Engineer: The target is a Gins51 C-terminal domain-containing protein from Candidatus Marsarchaeota group 2, possibly just one domain of it: MKPYEVFEYISNIVKSEFETETLQKLDDEFYNNVFSIVIDNNDELAKYFLNLLSEQLVLLFAIRLTKVINGAESKLATKKERYVFHKYDEFRRALKMLVATLRQPYASERGSSKMLVLFNTQLEPFVDSELNSLGPFEKSDMAYIPEEDALVLSRYGIVDVLLGE
The starting design is a 90-residue minibinder: MFKMERKMLRVIYDIQNSGGSSGEKISQMLRLFFAYLLVKEVIKELKEEISEGSSNKKGIEKLIEKLEERLEKIEEAFEEVAEEAKEEAQ

Backbone model:
């Protein structure tokens, strides 16, 4: 199968995926088969089509992911897709646990684990580990920020830790 | 249903099948879609926490407002990239 024939084939699958609310069945070998066709054609035009195909496959996966999030059965997904869906469920469970920590309004023990830091460079505003908006900061600014954020920023050389609590 | 998410994905599909658009613009739109999806998931969990009777309702509502502002910025960025991609396809 030539690269442009593969592109049309995938595009038609994407169109069909948009037109249903359930997952269409894809063989477990689907992704491997698509990549093997393009890899066997190793010229500059094939590289161009490989990039387009990769984006088409990400689009197809994005459609199928949104269906599963909305309750579609994952049994018709490929084995590789089901592995990713399982990791997404793990992320959602972790997110639920994190959100549950917000039940206490900011009077948590986390406020006692802050560090005084000195900024070595400018930093745009960001959300810290306690979900507060911090910054922007300029070079030589000092701030009292949560230990977790201070250690991460120190690891990347953005701040120097002056005092630990 | 995720109506906006489906709309974003349909826009990407239509642009990709119109021909002529660079893969860079398509990749940008896909990254913006996934950012939108993730922020939306955080908002969903926060709203569920409120409906379960959280003692920190006002703090969570403020966070939801900030995240909804981020969704609007992501939508605006997506629309901008989509318009640029349509111009390239002409």
């Amino acid at each position: 199968m030539k690269p442009y024939e593969v592109f049309e084939y995938i595009s038609n699958i994407v169109k069909s995926e948009f037109e249903t609310e359930t997952l269409q069945k894809l063989d477990d070998e689907f992704y491997n088969n698509v990549f093997s066709i393009v890899i066997d054609n190793n010229d500059e035009l094939a590289k161009y089509f490989l990039n387009l195909l990769s984006e088409q496959l990400v689009l197809l996966f994005a459609i199928r992911l949104t269906k599963v999030i909305n309750g579609a059965e994952s049994k018709l997904a490929t084995k590789k897709e089901r592995y990713v869906f399982h990791k997404y469920d793990e992320f959602r469970r972790a997110l639920k646990m994190l959100v549950a920590t917000l039940r206490q309004p900011y009077a948590s023990e986390r406020g006692s684990s802050k560090m005084l830091v000195l900024f070595n460079t400018q930093l745009e505003p960001f959300v810290d580990s306690e979900l507060n908006s911090l910054g922007p900061f300029e070079k030589s600014d000092m701030a009292y920020i949560p230990e977790e954020d201070a250690l991460v920023l120190s690891r990347y050389g953005i701040v120097d830790v002056l005092l630990g609590e | 249903m995720f109506k906006m998410e489906r709309k974003m994905l349909r826009v990407i599909y239509d642009i990709q099948n119109s021909g002529g658009s660079s893969g860079e613009k398509i990749s940008q739109m896909l990254r913006l879609f996934f950012a939108y999806l993730l922020v939306k998931e955080v908002i969903k969990e926060l709203k569920e926490e409120i409906s379960e009777g959280s003692s920190n309702k006002k703090g969570i509502e403020k966070l939801i407002e900030k995240l909804e502002e981020r969704l609007e910025k992501i939508e605006e960025a997506f629309e901008e990239v989509a318009e640029e991609a349509k111009e390239e396809a002409q």
How does it sit?

Analyst: Binder helix 1 lays L9, I12 and Y13 against a hydrophobic patch around target F18 and L59. Helix 2 runs from target E55 past A62, F91 and V99 to R103, and the following loop and helix 3 meet target L102. Every structure and binding outcome here is computed from models, not measured.

Engineer: True or false: the L37→V variant would outperform the starting design in binding the target.

Analyst: False, it is predicted to underperform. L37, in helix 2, rests against target I69. The shorter valine only grazes target I69 and Y88, and binder F2 loses I69 too, so reach probably matters here. The start remains the running best.

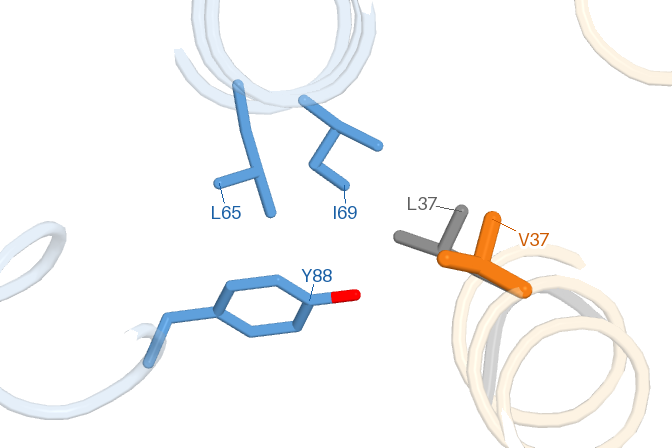
L37→V near target L65, I69 and Y88, with the old side chain gray, the new one orange and target residues blue. Only one of the repeated predictions is pictured each time, with dashes for its possible hydrogen bonds; the text counts only contacts that most of the models share.

Engineer: True or false: L30→I with E45→V, both in helix 2, would cost the binder some binding.

Analyst: False; predicted binding is retained. Isoleucine keeps target V58 but loses L59, while valine adds target K96 and V99 to the L95 contact. Binder F2 and I60 lose their contacts. Gains and losses may cancel, and neither mutation is kept.

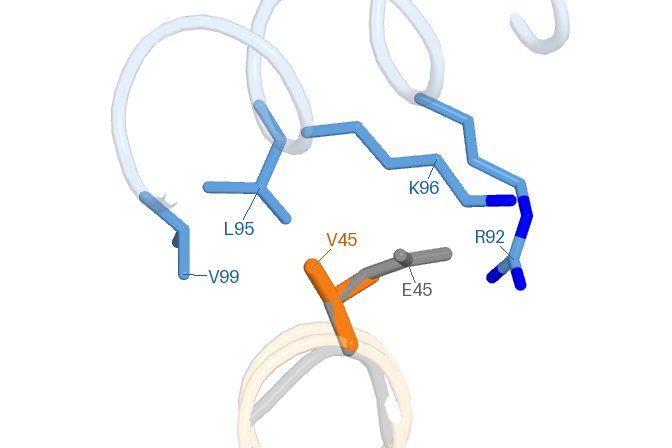
E45→V near target R92, L95, K96 and V99.

Engineer: Would the binder bind better or worse after Y13→F?

Analyst: Better, the models say. This helix 1 ring lies among target V14, K15, F18 and L59. Phenylalanine keeps them all and adds target S11. The tyrosine hydroxyl has no evident hydrogen-bond partner, so removing it plausibly avoids burying an unsatisfied polar group. This becomes the running best.

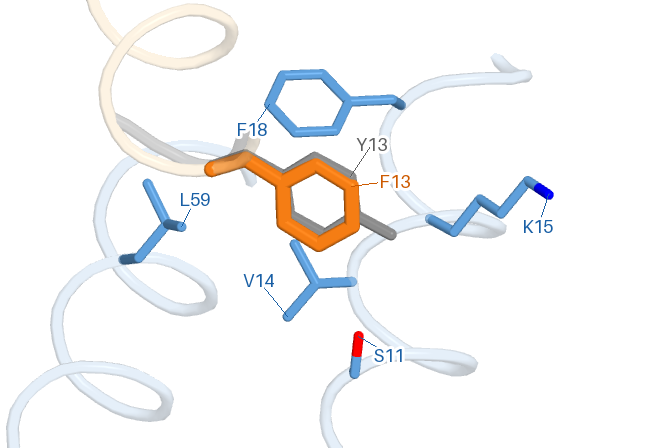
Y13→F among target S11, V14, K15, F18 and L59.

Engineer: True or false: R10→Y with K44→A would outperform the running best.

Analyst: False, the two are expected to tie. On helix 1, tyrosine leans on target F18 as arginine does. On helix 2, alanine removes a positive charge near target R92 but makes no lasting contact. Binder R6 gains target F18 and loses its salt bridge to target E21, while binder N56 slips off target R103. Neither mutation stays.

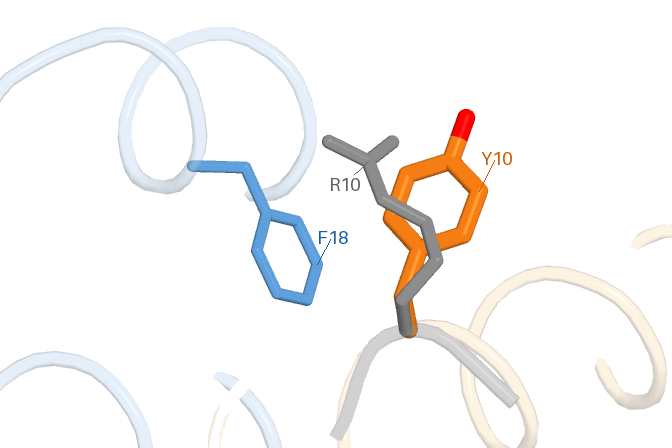
R10→Y beside target F18.

Engineer: True or false: R31→H with E41→Q, in helix 2, would sacrifice some binding.

Analyst: False; it holds in the prediction. Histidine gives up the salt bridge to target D141. Glutamine gives up the one to target R92 but still touches it and hydrogen-bonds to target Y88. Binder S27 also loses its bond to target E55. These links look dispensable, and the running best stands.

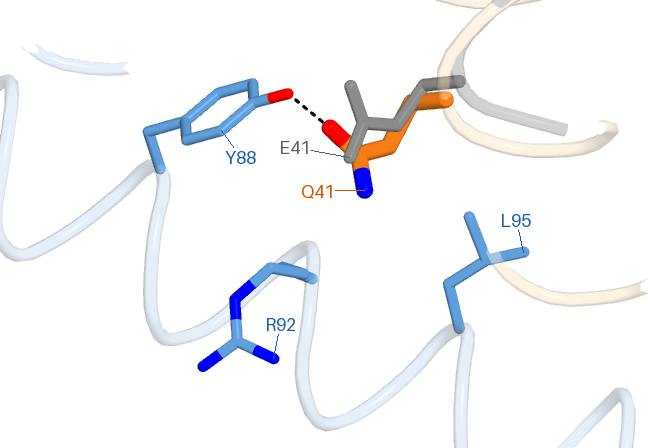
E41→Q near target Y88, R92 and L95.

Engineer: Better or worse after E45→M with E49→D?

Analyst: Worse, by the prediction. Methionine trades target L95 for R92. The shorter aspartate keeps the salt bridge to target R103 but loses V99. Binder S55 and N56 lose their hydrogen bonds to the target backbone, and binder E41 its bond to target Y88. This end of helix 2 may sit less snugly, though either mutation could be responsible. Both are dropped.

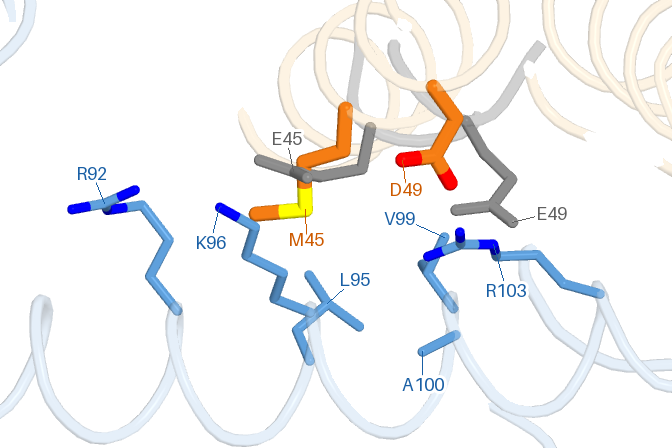
E45→M and E49→D near target R92, L95, K96, V99 and R103.

Engineer: True or false: L38→S would beat the running best.

Analyst: False, its modelled binding is weaker. L38, midway along helix 2, meets the ring of target F91. Small, polar serine makes no lasting contact and probably leaves that greasy surface uncovered. New contacts elsewhere, with target P105 and L163, don't compensate, so leucine stays.

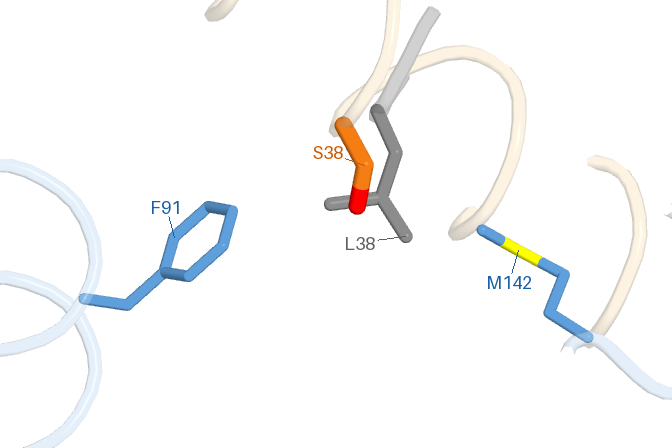
L38→S near target F91 and M142.

Engineer: True or false: I74→S with E80→S would weaken binding.

Analyst: False; predicted binding is about the same. These helix 3 residues only brush target L118 and K139, respectively, and the serines make no steady contact. There seems to be little to lose at this fringe. Neither is carried forward.

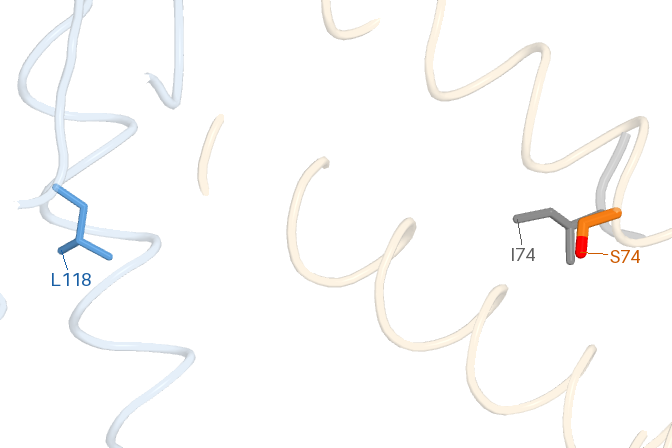
I74→S near target L118.

Engineer: Would the binder bind better or worse after R10→M with F33→Y?

Analyst: Better, as computed. Methionine keeps the contact with target F18 without arginine's charge. On helix 2, tyrosine still covers target A62 and turns a simple contact with target T66 into a hydrogen bond, so this hydroxyl has a partner. Binder E5 also gains T66, although binder R6, L9 and L37 each lose an interaction. Neither mutation can be credited alone; both enter the running best.

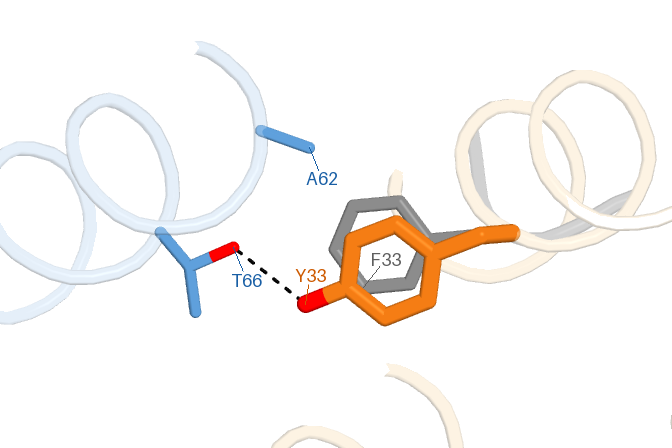
F33→Y beside target A62 and T66.

Engineer: True or false: I12→V with E45→R would outperform the running best.

Analyst: False, it is predicted to fall far behind. Valine, on helix 1, still touches target L59. Arginine keeps target L95 and gains V99, but loses the salt bridge E45 now makes with target K96. It also puts positive charge near target R92, K96 and R103. Repulsion is a reasonable suspect, though the smaller valine may contribute. Both are discarded.

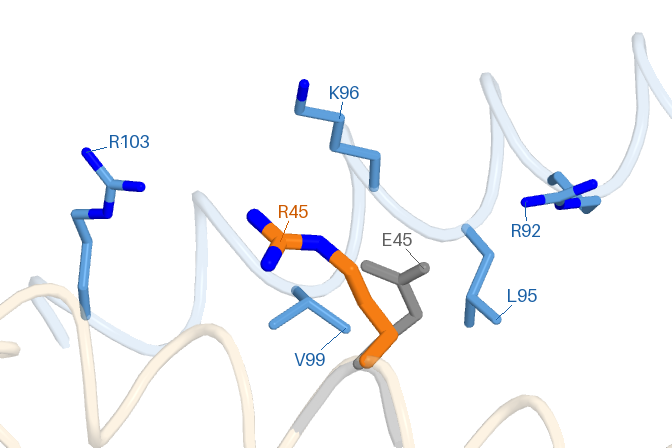
E45→R near target R92, L95, K96, V99 and R103.

Engineer: True or false: E48→D would cost some binding.

Analyst: False; the models show it retained. E48, on helix 2, forms a salt bridge with target K96 that the shorter aspartate fails to make. That pairing apparently adds little, and the running best is unchanged.

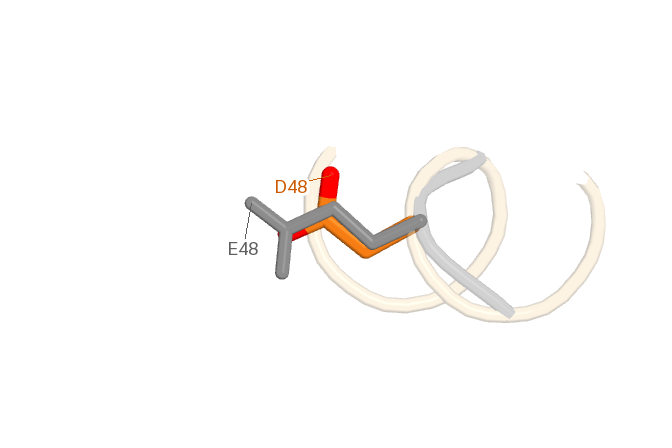
E48→D, with no target residue close enough to be drawn.

Engineer: And E49→Q in this step: better or worse?

Analyst: Far worse, in the prediction. Glutamine still lies against target V99 and R103, but the salt bridge to R103 becomes a neutral hydrogen bond. Binder F13 also loses target K15. As the only mutation, it suggests that the negative charge matters here, while the earlier aspartate hints that length may too. E49 stays.

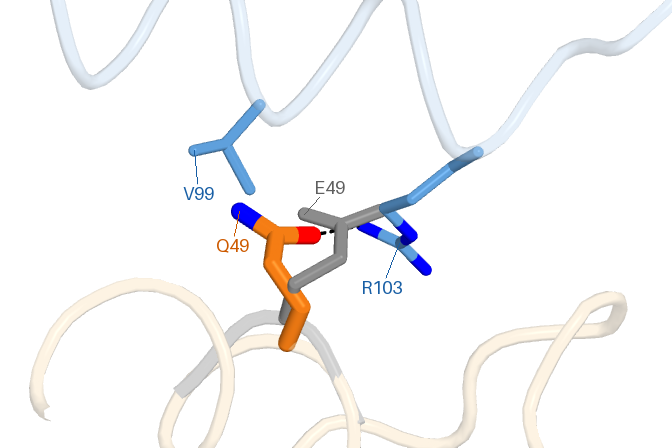
E49→Q beside target V99 and R103.

Engineer: True or false: F34→Y with L38→F would improve on the running best.

Analyst: False, weaker binding is expected. Tyrosine keeps target A62 but loses V58 and L65, while phenylalanine still meets target F91. Nearby, binder L30 loses target L59 and binder Y33 loses A62, despite gains at binder F2 and Q16. The extra bulk may unseat helix 2, but the blame can't be divided. Neither is kept.

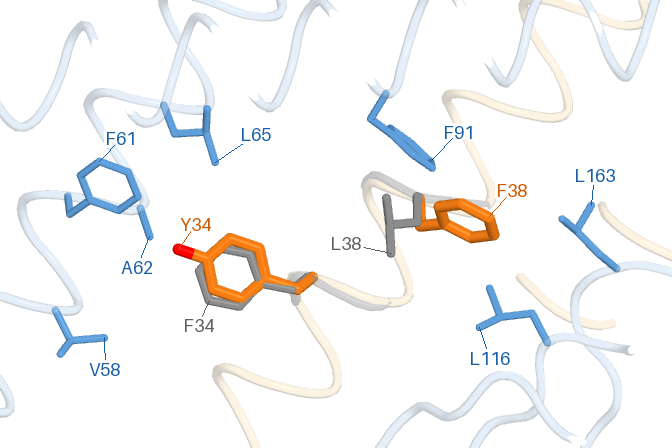
F34→Y and L38→F near target V58, A62, L65 and F91.

Engineer: True or false: E5→Q with E45→Q would give up some binding.

Analyst: False; it gains predicted binding. Q5, on helix 1, keeps target T66 and adds a hydrogen bond to target N70. Q45 keeps target L95 and K96, exchanging the salt bridge for hydrogen bonds to the backbone of target R92 and K96. An amide can donate hydrogen bonds as well as accept them, which may help at either site. Binder F2, R31 and A35 gain contacts, while binder E41 loses its bond to target Y88. The pair joins the running best.

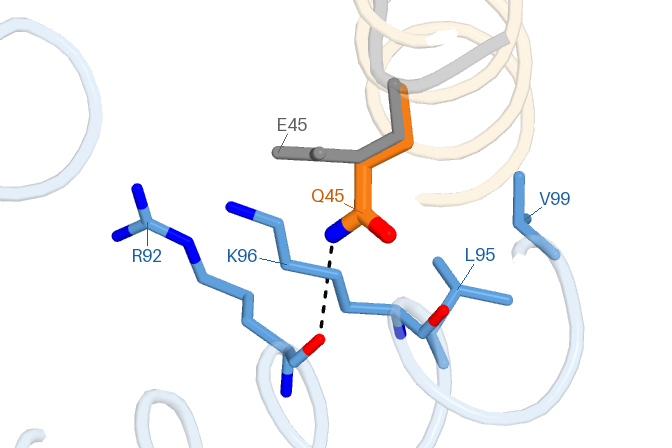
E45→Q near target R92, L95, K96 and V99.

Engineer: After L63→Q with R70→K, both in helix 3, would the design bind better or worse?

Analyst: Far worse; the prediction no longer settles on a reliable bound arrangement. In the running best, L63 only skims target L102. R70 hydrogen-bonds to the backbone of target V161 and L162 and forms a salt bridge with target E165. Lysine might not sustain that network, but either mutation could be at fault. Both are dropped.

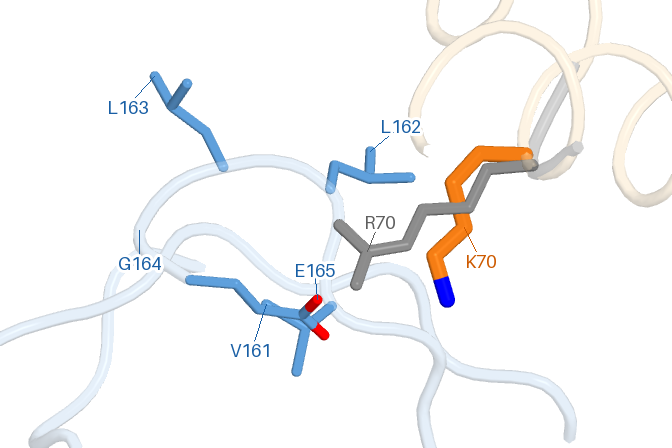
R70→K near target V161, L162, L163 and E165.

Engineer: True or false: S55→P with L63→Q would outperform the running best.

Analyst: False, it is predicted to do much worse, again without a trustworthy binding position. S55, in the loop after helix 2, hydrogen-bonds to the backbone of target R103, which proline cannot do. Still, L63→Q is common to both collapses, and its slight target contact doesn't explain that. Neither is kept.

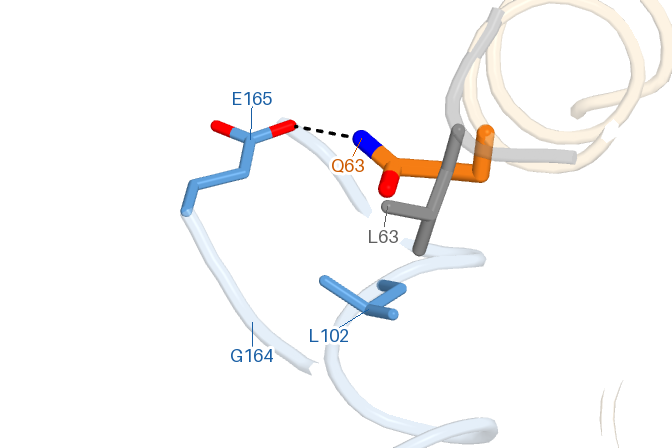
L63→Q near target L102, G164 and E165.

Engineer: True or false: S55→P alone would lose binding.

Analyst: False; computed binding holds. Proline gives up the hydrogen bond and just grazes target R103, and binder A35 loses target M142. That points to L63→Q in the previous step, perhaps because leucine supports the binder's own helical bundle, though it is never tested alone. The running best keeps S55.

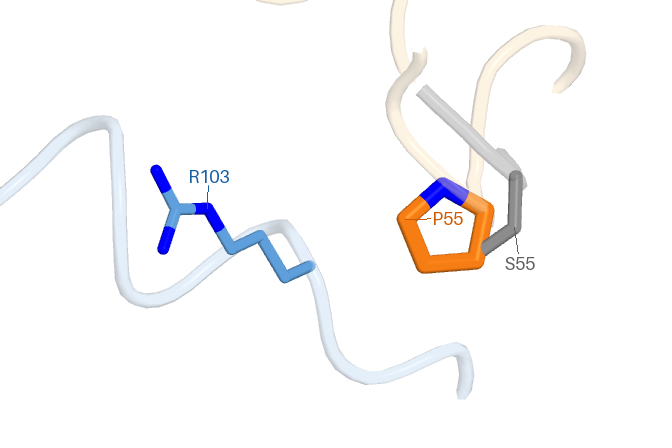
S55→P beside target R103.

Engineer: Better or worse after Q16→D with L37→A?

Analyst: Far worse, with no dependable complex predicted. Q16, on helix 1, hydrogen-bonds to the backbone of target E55 and rests against Q56; aspartate would bring negative charge toward that glutamate. L37 now only brushes target T66 and I69, but valine already fares worse there, and alanine is smaller still. Either could contribute, and both are dropped.

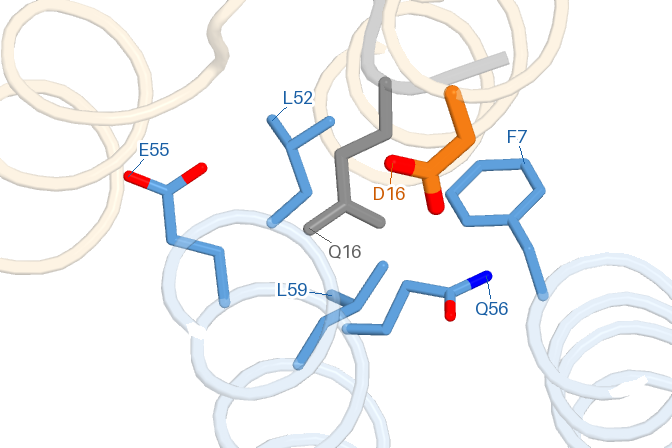
Q16→D near target F7, L52, E55, Q56 and L59.

Engineer: Which design comes out best overall?

Analyst: The one carrying E5→Q, R10→M, Y13→F, F33→Y and E45→Q. It has a confidently modelled interface and is predicted to bind far better than the start: MFKMQRKMLMVIFDIQNSGGSSGEKISQMLRLYFAYLLVKEVIKQLKEEISEGSSNKKGIEKLIEKLEERLEKIEEAFEEVAEEAKEEAQ

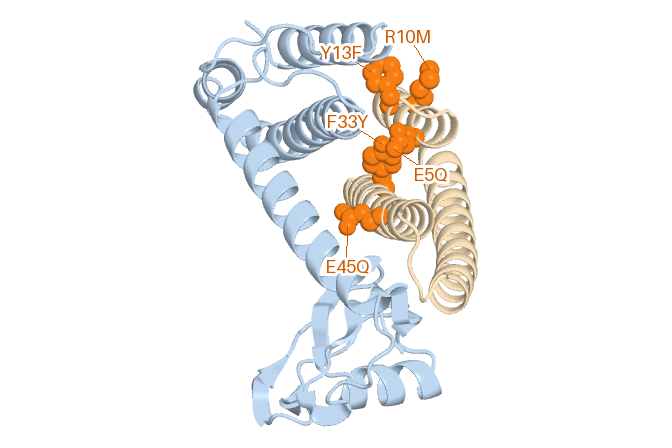
The whole final complex, with the target pale blue, the binder pale orange and side chains that differ from the start as orange spheres.

Engineer: So what does this target want from a binder?

Analyst: The predictions favor nonpolar cover over target F18, L59, A62 and F91, supplied by binder L9, I12, F13, L30, F34 and L38, with leucine retained at 37. The clearest single-mutation evidence is for phenylalanine at 13, leucine at 37 and 38, and glutamate at 49, facing target R103.

They also favor polar groups with partners: binder Y33 with target T66, Q5 with target N70, and Q45 with the target backbone. Those gains come in paired mutations, as does M10, so individual credit is uncertain. Binder Q16, L63 and R70 are prudent to preserve, while the salt bridges from binder 31, 41 and 48 appear optional.

They disfavor shrinking binder 37 or 38 and neutralizing 49. On evidence from pairs, they also argue against enlarging 34 and 38 together, arginine at 45, aspartate at 16 and glutamine at 63.